# A nanobody on the β-sheet of CopZ

An arginine stands out from the β-sheet of CopZ, a copper chaperone from Micrococcales, with a glutamate on one side and small nonpolar residues close by. Our starting nanobody is modelled lying across this face.

CopZ sequence: MTTVTTLNVTGMTCGHCASAVTSELKALDDVQDVSVELHAGGTSRVAVVSKLPLTEAPLRDAVDEAGYAVESVEVLENAVAAESSAQAPARQATHTLPIVEK

Starting nanobody: QVQLVESGGGLVQPGGRLRLSCAASGFTSPPLVMQWYRQSPGTERELVAAIFSGSGRIDYGDSVKGRFTISRDNAKTTVYLEMNSLKPEDTATYYCSAITFYGPYWGRGTQVTVSS

A model of the two together, with the target as the first chain:
Amino acid sequence: MTTVTTLNVTGMTCGHCASAVTSELKALDDVQDVSVELHAGGTSRVAVVSKLPLTEAPLRDAVDEAGYAVESVEVLENAVAAESSAQAPARQATHTLPIVEK
Amino acid sequence: QVQLVESGGGLVQPGGRLRLSCAASGFTSPPLVMQWYRQSPGTERELVAAIFSGSGRIDYGDSVKGRFTISRDNAKTTVYLEMNSLKPEDTATYYCSAITFYGPYWGRGTQVTVSS
Repeated sequence: MTTVTTLNVTGMTCGHCASAVTSELKALDDVQDVSVELHAGGTSRVAVVSKLPLTEAPLRDAVDEAGYAVESVEVLENAVAAESSAQAPARQATHTLPIVEK
Repeated sequence: QVQLVESGGGLVQPGGRLRLSCAASGFTSPPLVMQWYRQSPGTERELVAAIFSGSGRIDYGDSVKGRFTISRDNAKTTVYLEMNSLKPEDTATYYCSAITFYGPYWGRGTQVTVSS
């Protein structure tokens, strides 16, 4: 349903760097969104959000085109499958919430 | 500890409106995507709406387009679902979901019942 590909990128130092990486990644097919968590002087995280899993090579090429290096790639597929961190055990609806009248 | 708390559900008449809220807390970094899903008994969980942090892109499920609006308060990482022109078919448990670098998180859900 939703796939997040995390690119761990070195060499980014400022917002212009983040914008350049974002622009190159957004130009790729099937990319829904890109978010950058900038860590100047270290390894920054770039999240590429898509419906389907993406091929790693175009992602690395896009970051390289922006002038930076991908240190590693991590993929989180099928958000529902990551139960150890996400799923609430009791999913029952309750009707104790306030009733709203028009 | 990460929490997503939905509120604003209730009983409403057909044609009515409700606003759901999802308060996110305990995140070490802002969520990448905030989503609303819904599920009726005997059905699969259905995407209702999504809002993406990077571009602000918004997606809606086909059955709610034009009637529902997702929005967020960036300062509080709170996400809203404004539901207008409600139909009995919208009756479901509505779940908030947040997708982060570390995986998805889900709220416990809030019940919306549309009945005359």

All structures and binding effects here are computed estimates that experiments would have to confirm. Numbering is sequential along each chain, not by an antibody scheme. Every change is in the nanobody, and each mutant is compared with its parent, the best design so far.

## The CDRs across the sheet

The first mutant combines Ile99Phe, Tyr102Lys and Gly103Val in CDR3. Ile99 rests on CopZ Thr2, Tyr102 lies against and hydrogen-bonds to CopZ Arg45, and Gly103 grazes CopZ Leu76. Predicted binding is far worse than the parent's, with no reliable pose. A lysine facing arginine could be repulsive, but it is not tested alone.

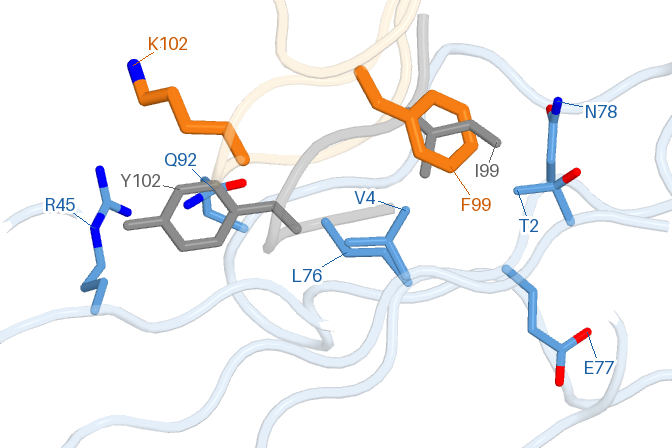
Tyr102Lys and Ile99Phe near CopZ Thr2, Val4 and Arg45, with old side chains gray, new ones orange and target residues blue. Only one of the repeated predictions is pictured each time, with dashes for its possible hydrogen bonds; the description keeps to bonds found in a majority of the models.

Next come Ser53Ala and Gly54Asp in CDR2, with Pro104Val in CDR3. The Gly54 backbone hydrogen-bonds to CopZ Asp33 and Ser35; the other two make only glancing contact. Predicted affinity falls, and the placement becomes uncertain. An acid beside the target's Asp33 is one plausible cause.

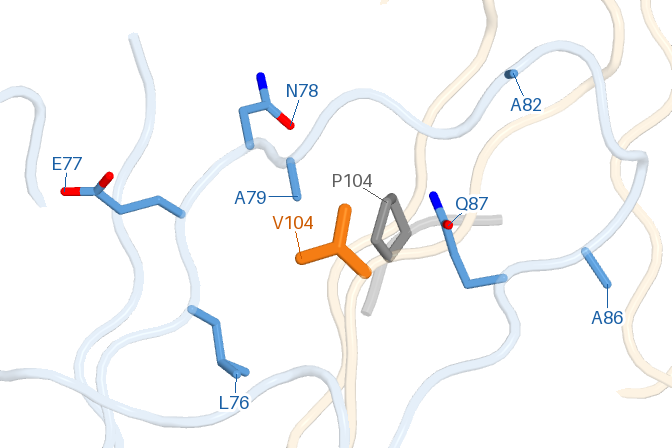
Pro104Val near CopZ Leu76 and Ala79.

Gln35Thr and Tyr105Asn replace a CDR1 residue that hydrogen-bonds to CopZ Thr2 and a CDR3 residue that brushes CopZ Ala86. This mutant is predicted to underperform the parent and finds no dependable pose. Threonine may be too short to reach the glutamine's partner.

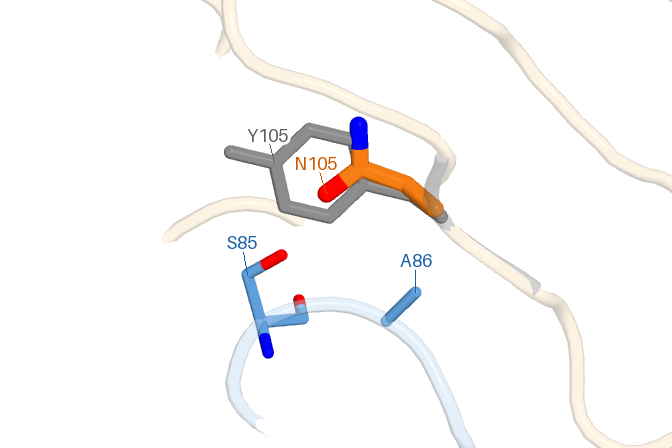
Tyr105Asn, laid onto the parent's pose, beside CopZ Ser85 and Ala86.

Asp59Asn neutralizes a CDR2 residue that only skims CopZ Gln32. Engagement will likely be impaired, and the complex is poorly defined. So faint a contact does not explain the result.

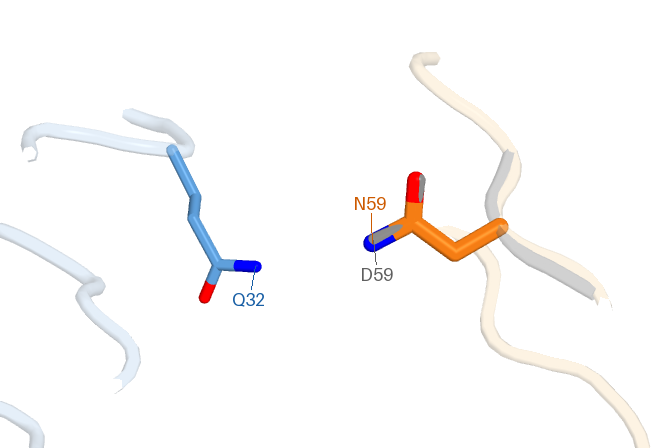
Asp59Asn, laid onto the parent's pose, beside CopZ Gln32.

Phe52Tyr alters the CDR2 ring covering CopZ Gln32, Asp33 and Val49, while Ile99Val shortens the residue on CopZ Thr2. Modelled binding is on par with the parent's, which we keep. In a shifted pose, Tyr52 covers the same patch, Val99 meets CopZ Val4 and Asn78, and Asp59 forms a salt bridge with CopZ Lys51. Both changes conserve much of the original chemistry, which may be why they are tolerated.

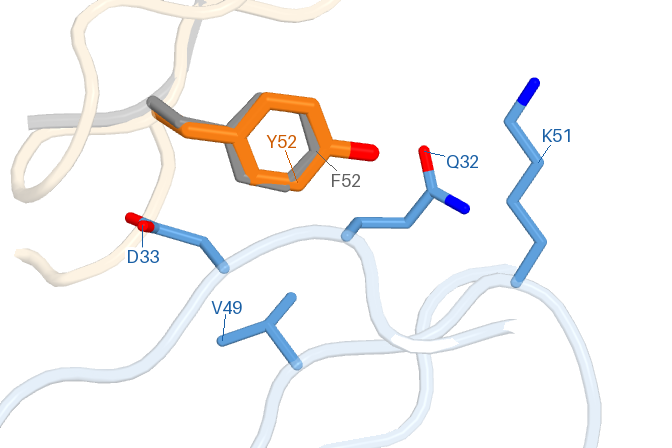
Phe52Tyr by CopZ Gln32, Asp33 and Val49, with the parent laid onto the new pose.

Ser55Arg replaces a CDR2 serine that hydrogen-bonds to CopZ Asp33 through both backbone and hydroxyl. Much of the predicted affinity is lost, along with any convincing pose. Although the charges are complementary, arginine probably cannot reproduce the serine's short-range geometry.

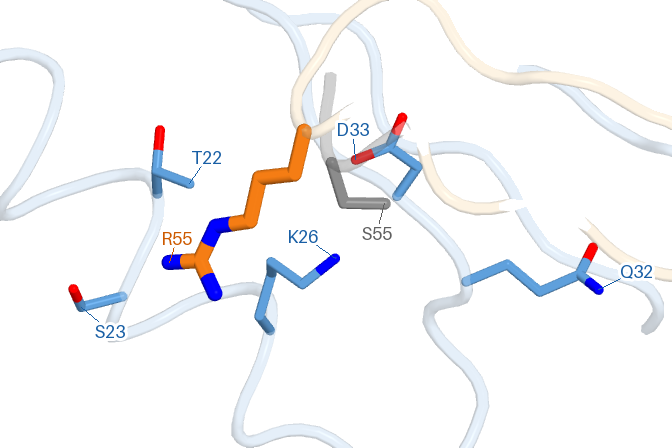
Ser55Arg near CopZ Lys26, Gln32 and Asp33.

Ser29Arg in CDR1 comes with Ser53Gly and Phe101Thr. The serines are marginal contacts, whereas Phe101 in CDR3 nestles among CopZ Thr6, Glu37, Arg45 and Ala47. The mutant is predicted to fall far short of the parent and cannot be placed reliably. I suspect the missing ring, though the other changes may contribute.

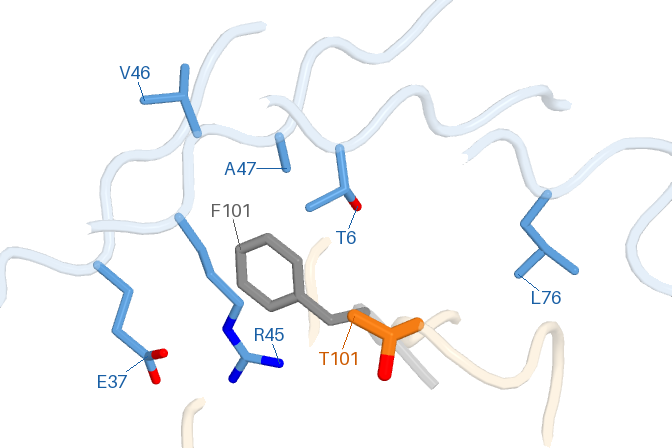
Phe101Thr, laid onto the parent's pose, among CopZ Thr6, Glu37, Arg45 and Ala47.

## CDR3 between Arg45 and the target's C-terminal stretch

Pro104Gly removes a proline that brushes CopZ Leu76 and Ala79. Engagement will likely be enhanced, and this becomes the parent. The pose shifts, bringing the nanobody's Tyr37, Ile99 and Trp106 onto CopZ Val80 while Gln35 loses its bond to CopZ Thr2. Glycine itself makes little contact, so its freer backbone probably lets the neighbors settle.

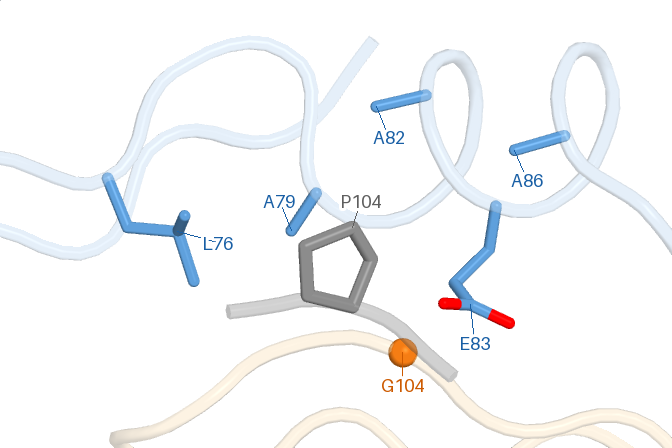
Pro104Gly near CopZ Leu76, Ala79 and Glu83.

Arg57Thr and Phe101Asp replace a CDR2 residue resting on CopZ Gln32 and the ring against CopZ Thr6, Arg45 and Ala47. Computed binding is far worse than the parent's. Asp101 forms a salt bridge with the target's Arg45, but the ring's packing and the Tyr102 bond to that arginine disappear, and Thr57 has no steady partner. An ion pair seems a poor substitute for the aromatic contact.

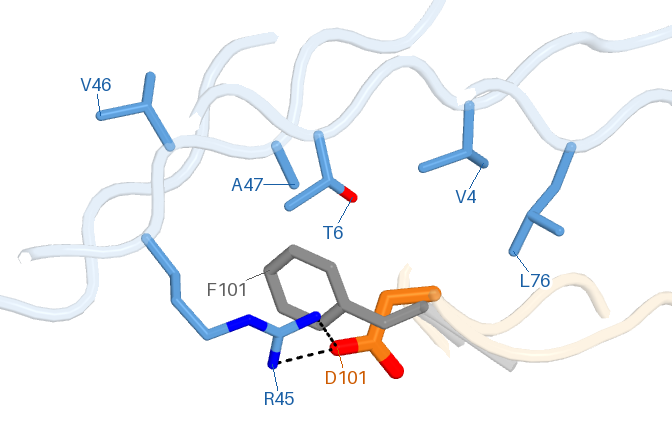
Phe101Asp among CopZ Thr6, Arg45 and Ala47.

Ser29Lys lengthens a residue at the fringe of CopZ Glu37 and Arg45. Predicted affinity drops. The pose moves and the lysine makes a salt bridge with that glutamate, so the contacts alone do not account for the loss.

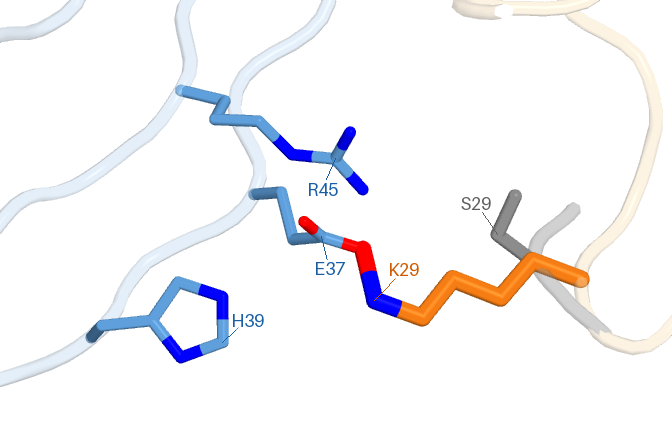
Ser29Lys near CopZ Glu37, His39 and Arg45.

Gly104Thr puts a branched side chain where glycine skims CopZ Ala79 and Glu83. The mutant is expected to underperform the parent badly, and no trustworthy pose emerges. Branching may restrict the backbone freedom that glycine provides.

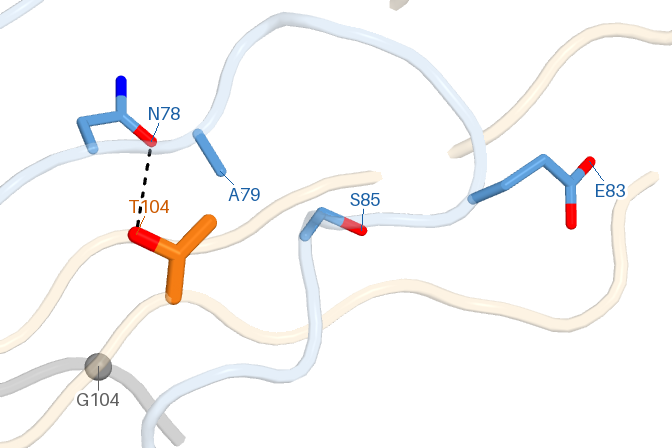
Gly104Thr near CopZ Ala79 and Glu83.

## The Val4 patch and the Asp33 edge

Gly54Ala, Ile99Phe and Thr100Asp arrive together. The Gly54 backbone bonds to CopZ Asp33, Ile99 touches CopZ Thr2, Ala79 and Val80, and Thr100 grazes CopZ Val4 and Leu76. Engagement will likely be strengthened, and all three are carried forward. In the adjusted pose, Ala54 keeps the backbone bond, Phe99 covers CopZ Val4, Leu76 and Asn78, and Gln35 regains CopZ Thr2; Asp100 stays peripheral. The ring suits this largely nonpolar patch, but cannot be credited alone. It also appeared in the first mutant, so context evidently matters.

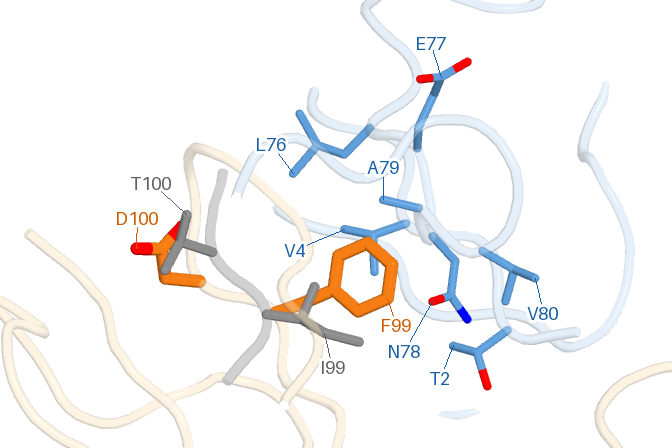
Ile99Phe and Thr100Asp near CopZ Val4, Leu76 and Asn78.

Ser53Arg and Phe99Pro replace a serine just touching CopZ Asp33 and the ring on the Val4 patch. Predicted binding is far poorer than the parent's. Arg53 hydrogen-bonds to CopZ Ser35, but Pro99 reaches only CopZ Thr2 and Asn78, and Phe101 loses part of its footing. Uncovering the nonpolar patch may outweigh the new bond.

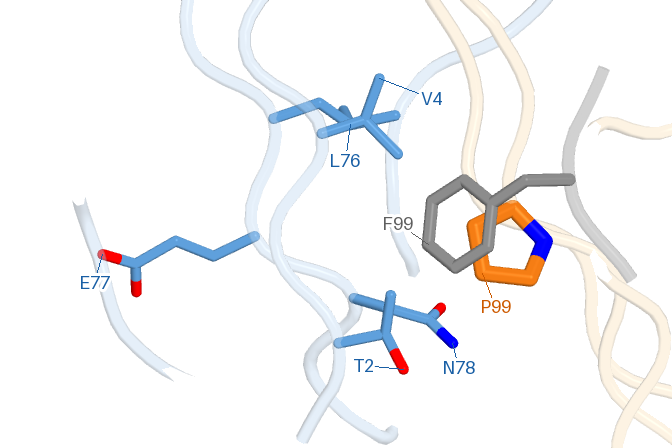
Phe99Pro near CopZ Thr2, Val4 and Leu76.

Gly104Pro restores the original residue where glycine now skirts CopZ Glu77 and Ala79. Computed affinity falls sharply. Proline rests on CopZ Asn78, but the pose shifts, parting Tyr102 from CopZ Glu37 and Trp106 from CopZ Ala79. Again, a constrained backbone seems to disturb the neighbors.

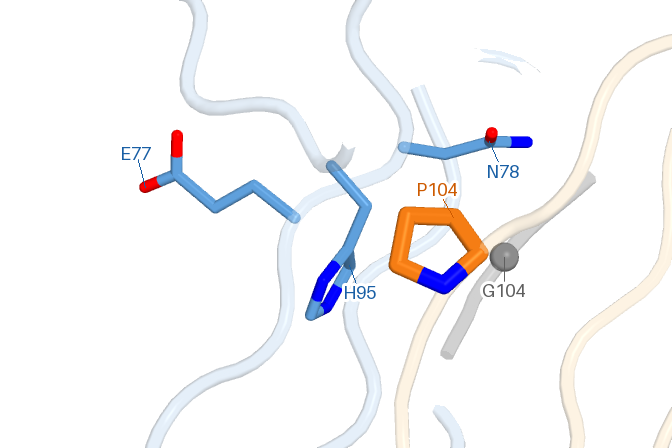
Gly104Pro beside CopZ Glu77 and Asn78.

Ser55Asp revisits the serine hydrogen-bonded to CopZ Asp33. This mutant is predicted to underperform the parent. Those bonds give way to like charges at close range, and a salt bridge gained between Asp59 and CopZ Lys51 apparently does not compensate. With the arginine result, this suggests a need for the small hydroxyl.

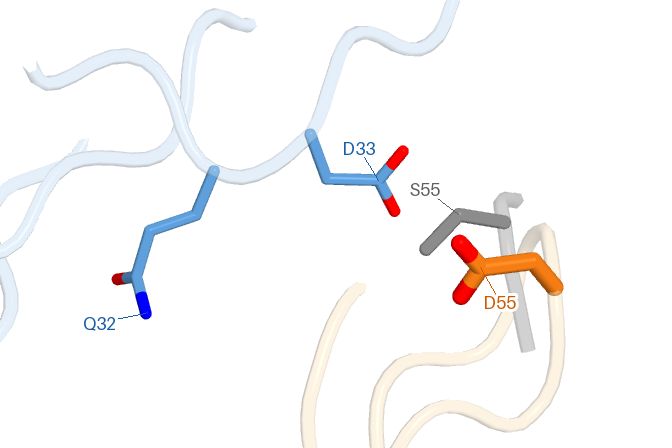
Ser55Asp beside CopZ Gln32 and Asp33.

## The Glu77–Glu83 segment and the interface rim

Gly103Met adds a side chain where glycine only grazes CopZ Leu76. Engagement will likely be enhanced, and the mutant becomes the parent. Met103 lies against CopZ Ala79, and in the shifted pose Gly104 pairs backbone to backbone with that alanine, while Trp106 gives up contacts there. A flexible nonpolar side chain may help align the two chains.

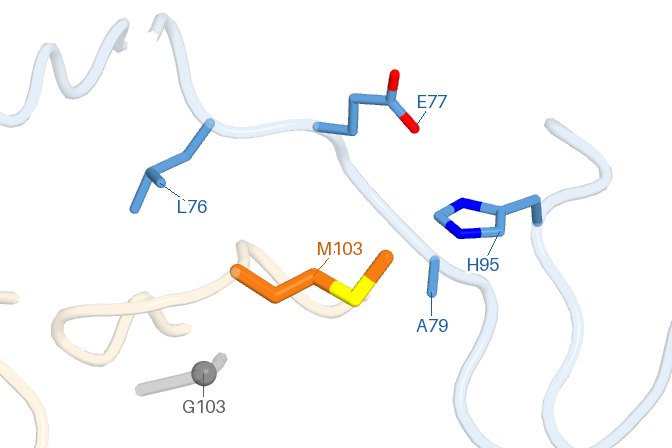
Gly103Met near CopZ Leu76, Glu77 and Ala79.

Tyr102Val, Gly104Phe and Tyr105Arg all fall in CDR3. Tyr102 bonds to CopZ Glu37 and leans on CopZ Arg45, Gly104 pairs with the backbone of CopZ Glu77 and Ala79, and Tyr105 brushes CopZ Asn78 and Ala79. Modelled binding is far worse than the parent's, with no credible pose. Losing the tyrosine's anchorage or crowding the backbone pairing could each be responsible.

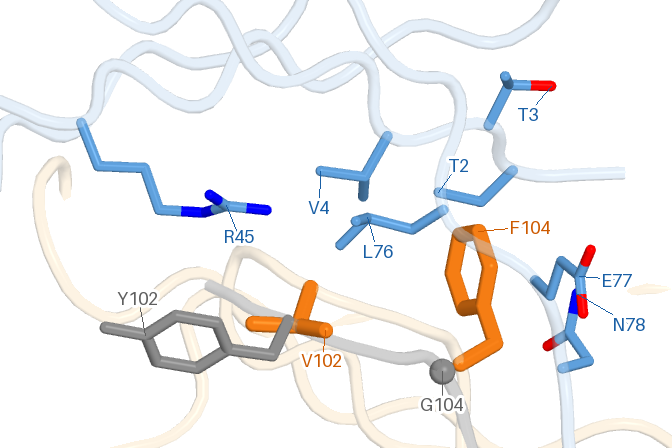
Gly104Phe and Tyr102Val, laid onto the parent's pose, near CopZ Arg45, Glu77 and Asn78.

Pro31Ile changes a CDR1 residue with no steady target contact, and Arg57Gln one that now only skims CopZ Gln32. Predicted affinity is gained, and both are kept. Neither makes a new contact, although framework Gln3 acquires a hydrogen bond to the backbone of CopZ Glu83. The effect is presumably indirect, and the contacts do not reveal its source.

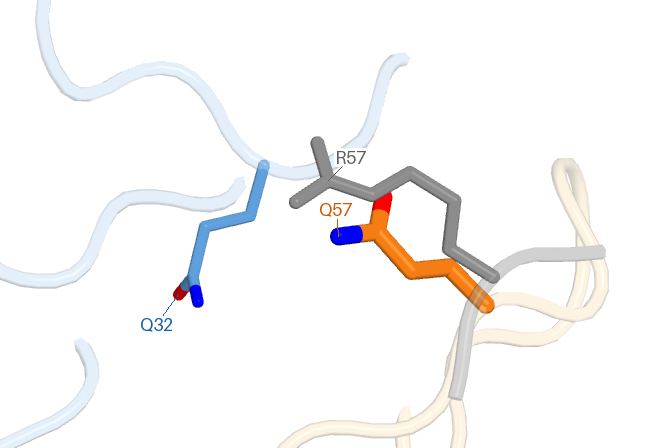
Arg57Gln beside CopZ Gln32.

Ala54Val and Gly104Arg enlarge residues whose backbones bond to the target, at CopZ Asp33 and at CopZ Glu77 and Ala79 respectively. The mutant is predicted to underperform the parent. Those bonds survive, Val54 adds contact with CopZ Ser35, and Arg104 reaches CopZ Met1, Thr2 and Asn78. However, the pose shifts and the nanobody's N-terminus lets go of CopZ Ala82 and Glu83, which may cost more than is gained.

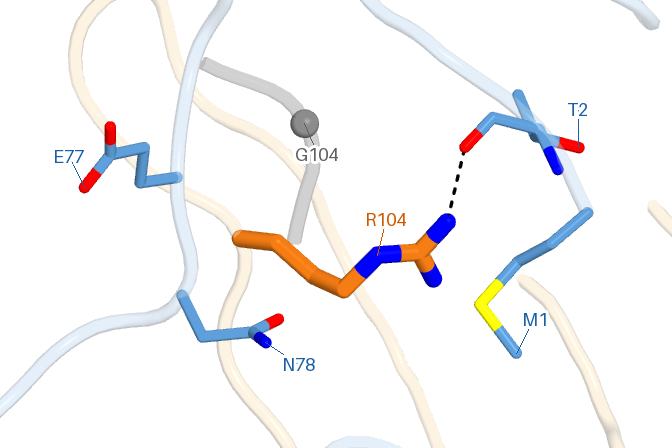
Gly104Arg near CopZ Met1, Thr2 and Asn78.

## What CopZ wants from a binder

The best design carries Pro31Ile, Gly54Ala, Arg57Gln, Ile99Phe, Thr100Asp, Gly103Met and Pro104Gly. It has a confidently modelled interface and is predicted to bind far better than the starting nanobody.

Final nanobody: QVQLVESGGGLVQPGGRLRLSCAASGFTSPILVMQWYRQSPGTERELVAAIFSASGQIDYGDSVKGRFTISRDNAKTTVYLEMNSLKPEDTATYYCSAFDFYMGYWGRGTQVTVSS

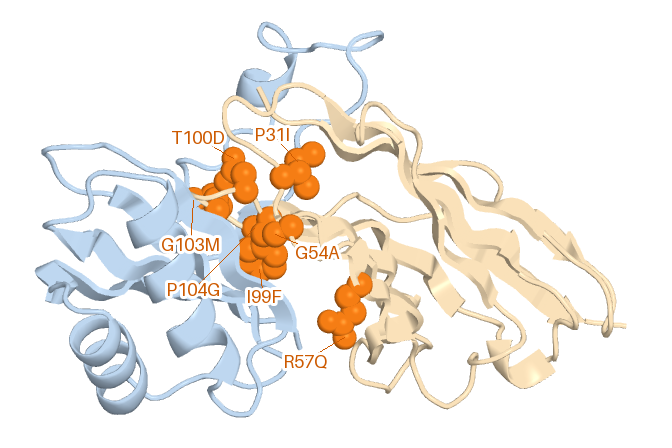
The final complex, with CopZ pale blue, the nanobody pale orange and side chains that differ from the start as orange spheres.

The predictions favor aromatic cover for the sheet: Phe52 over CopZ Val49, Phe99 over CopZ Val4 and Leu76, and Phe101 with Tyr102 around CopZ Glu37 and Arg45. At the target's Asp33 they favor serine at nanobody position 55 and a small residue at 54, while Gln35 and Tyr37 supply hydrogen bonds to CopZ Thr2.

Along the target's Glu77–Glu83 segment they favor backbone pairing, through Gly104, Trp106 and the nanobody's N-terminus, with methionine at 103. Glycine is the preferred residue of those tried at 104.

They disfavor proline or branching at 104, acids facing CopZ Asp33, neutralizing Asp59, and giving up the CDR3 rings. A new salt bridge is not enough reason to keep a change, since none of the mutants that gains one is predicted to beat its parent.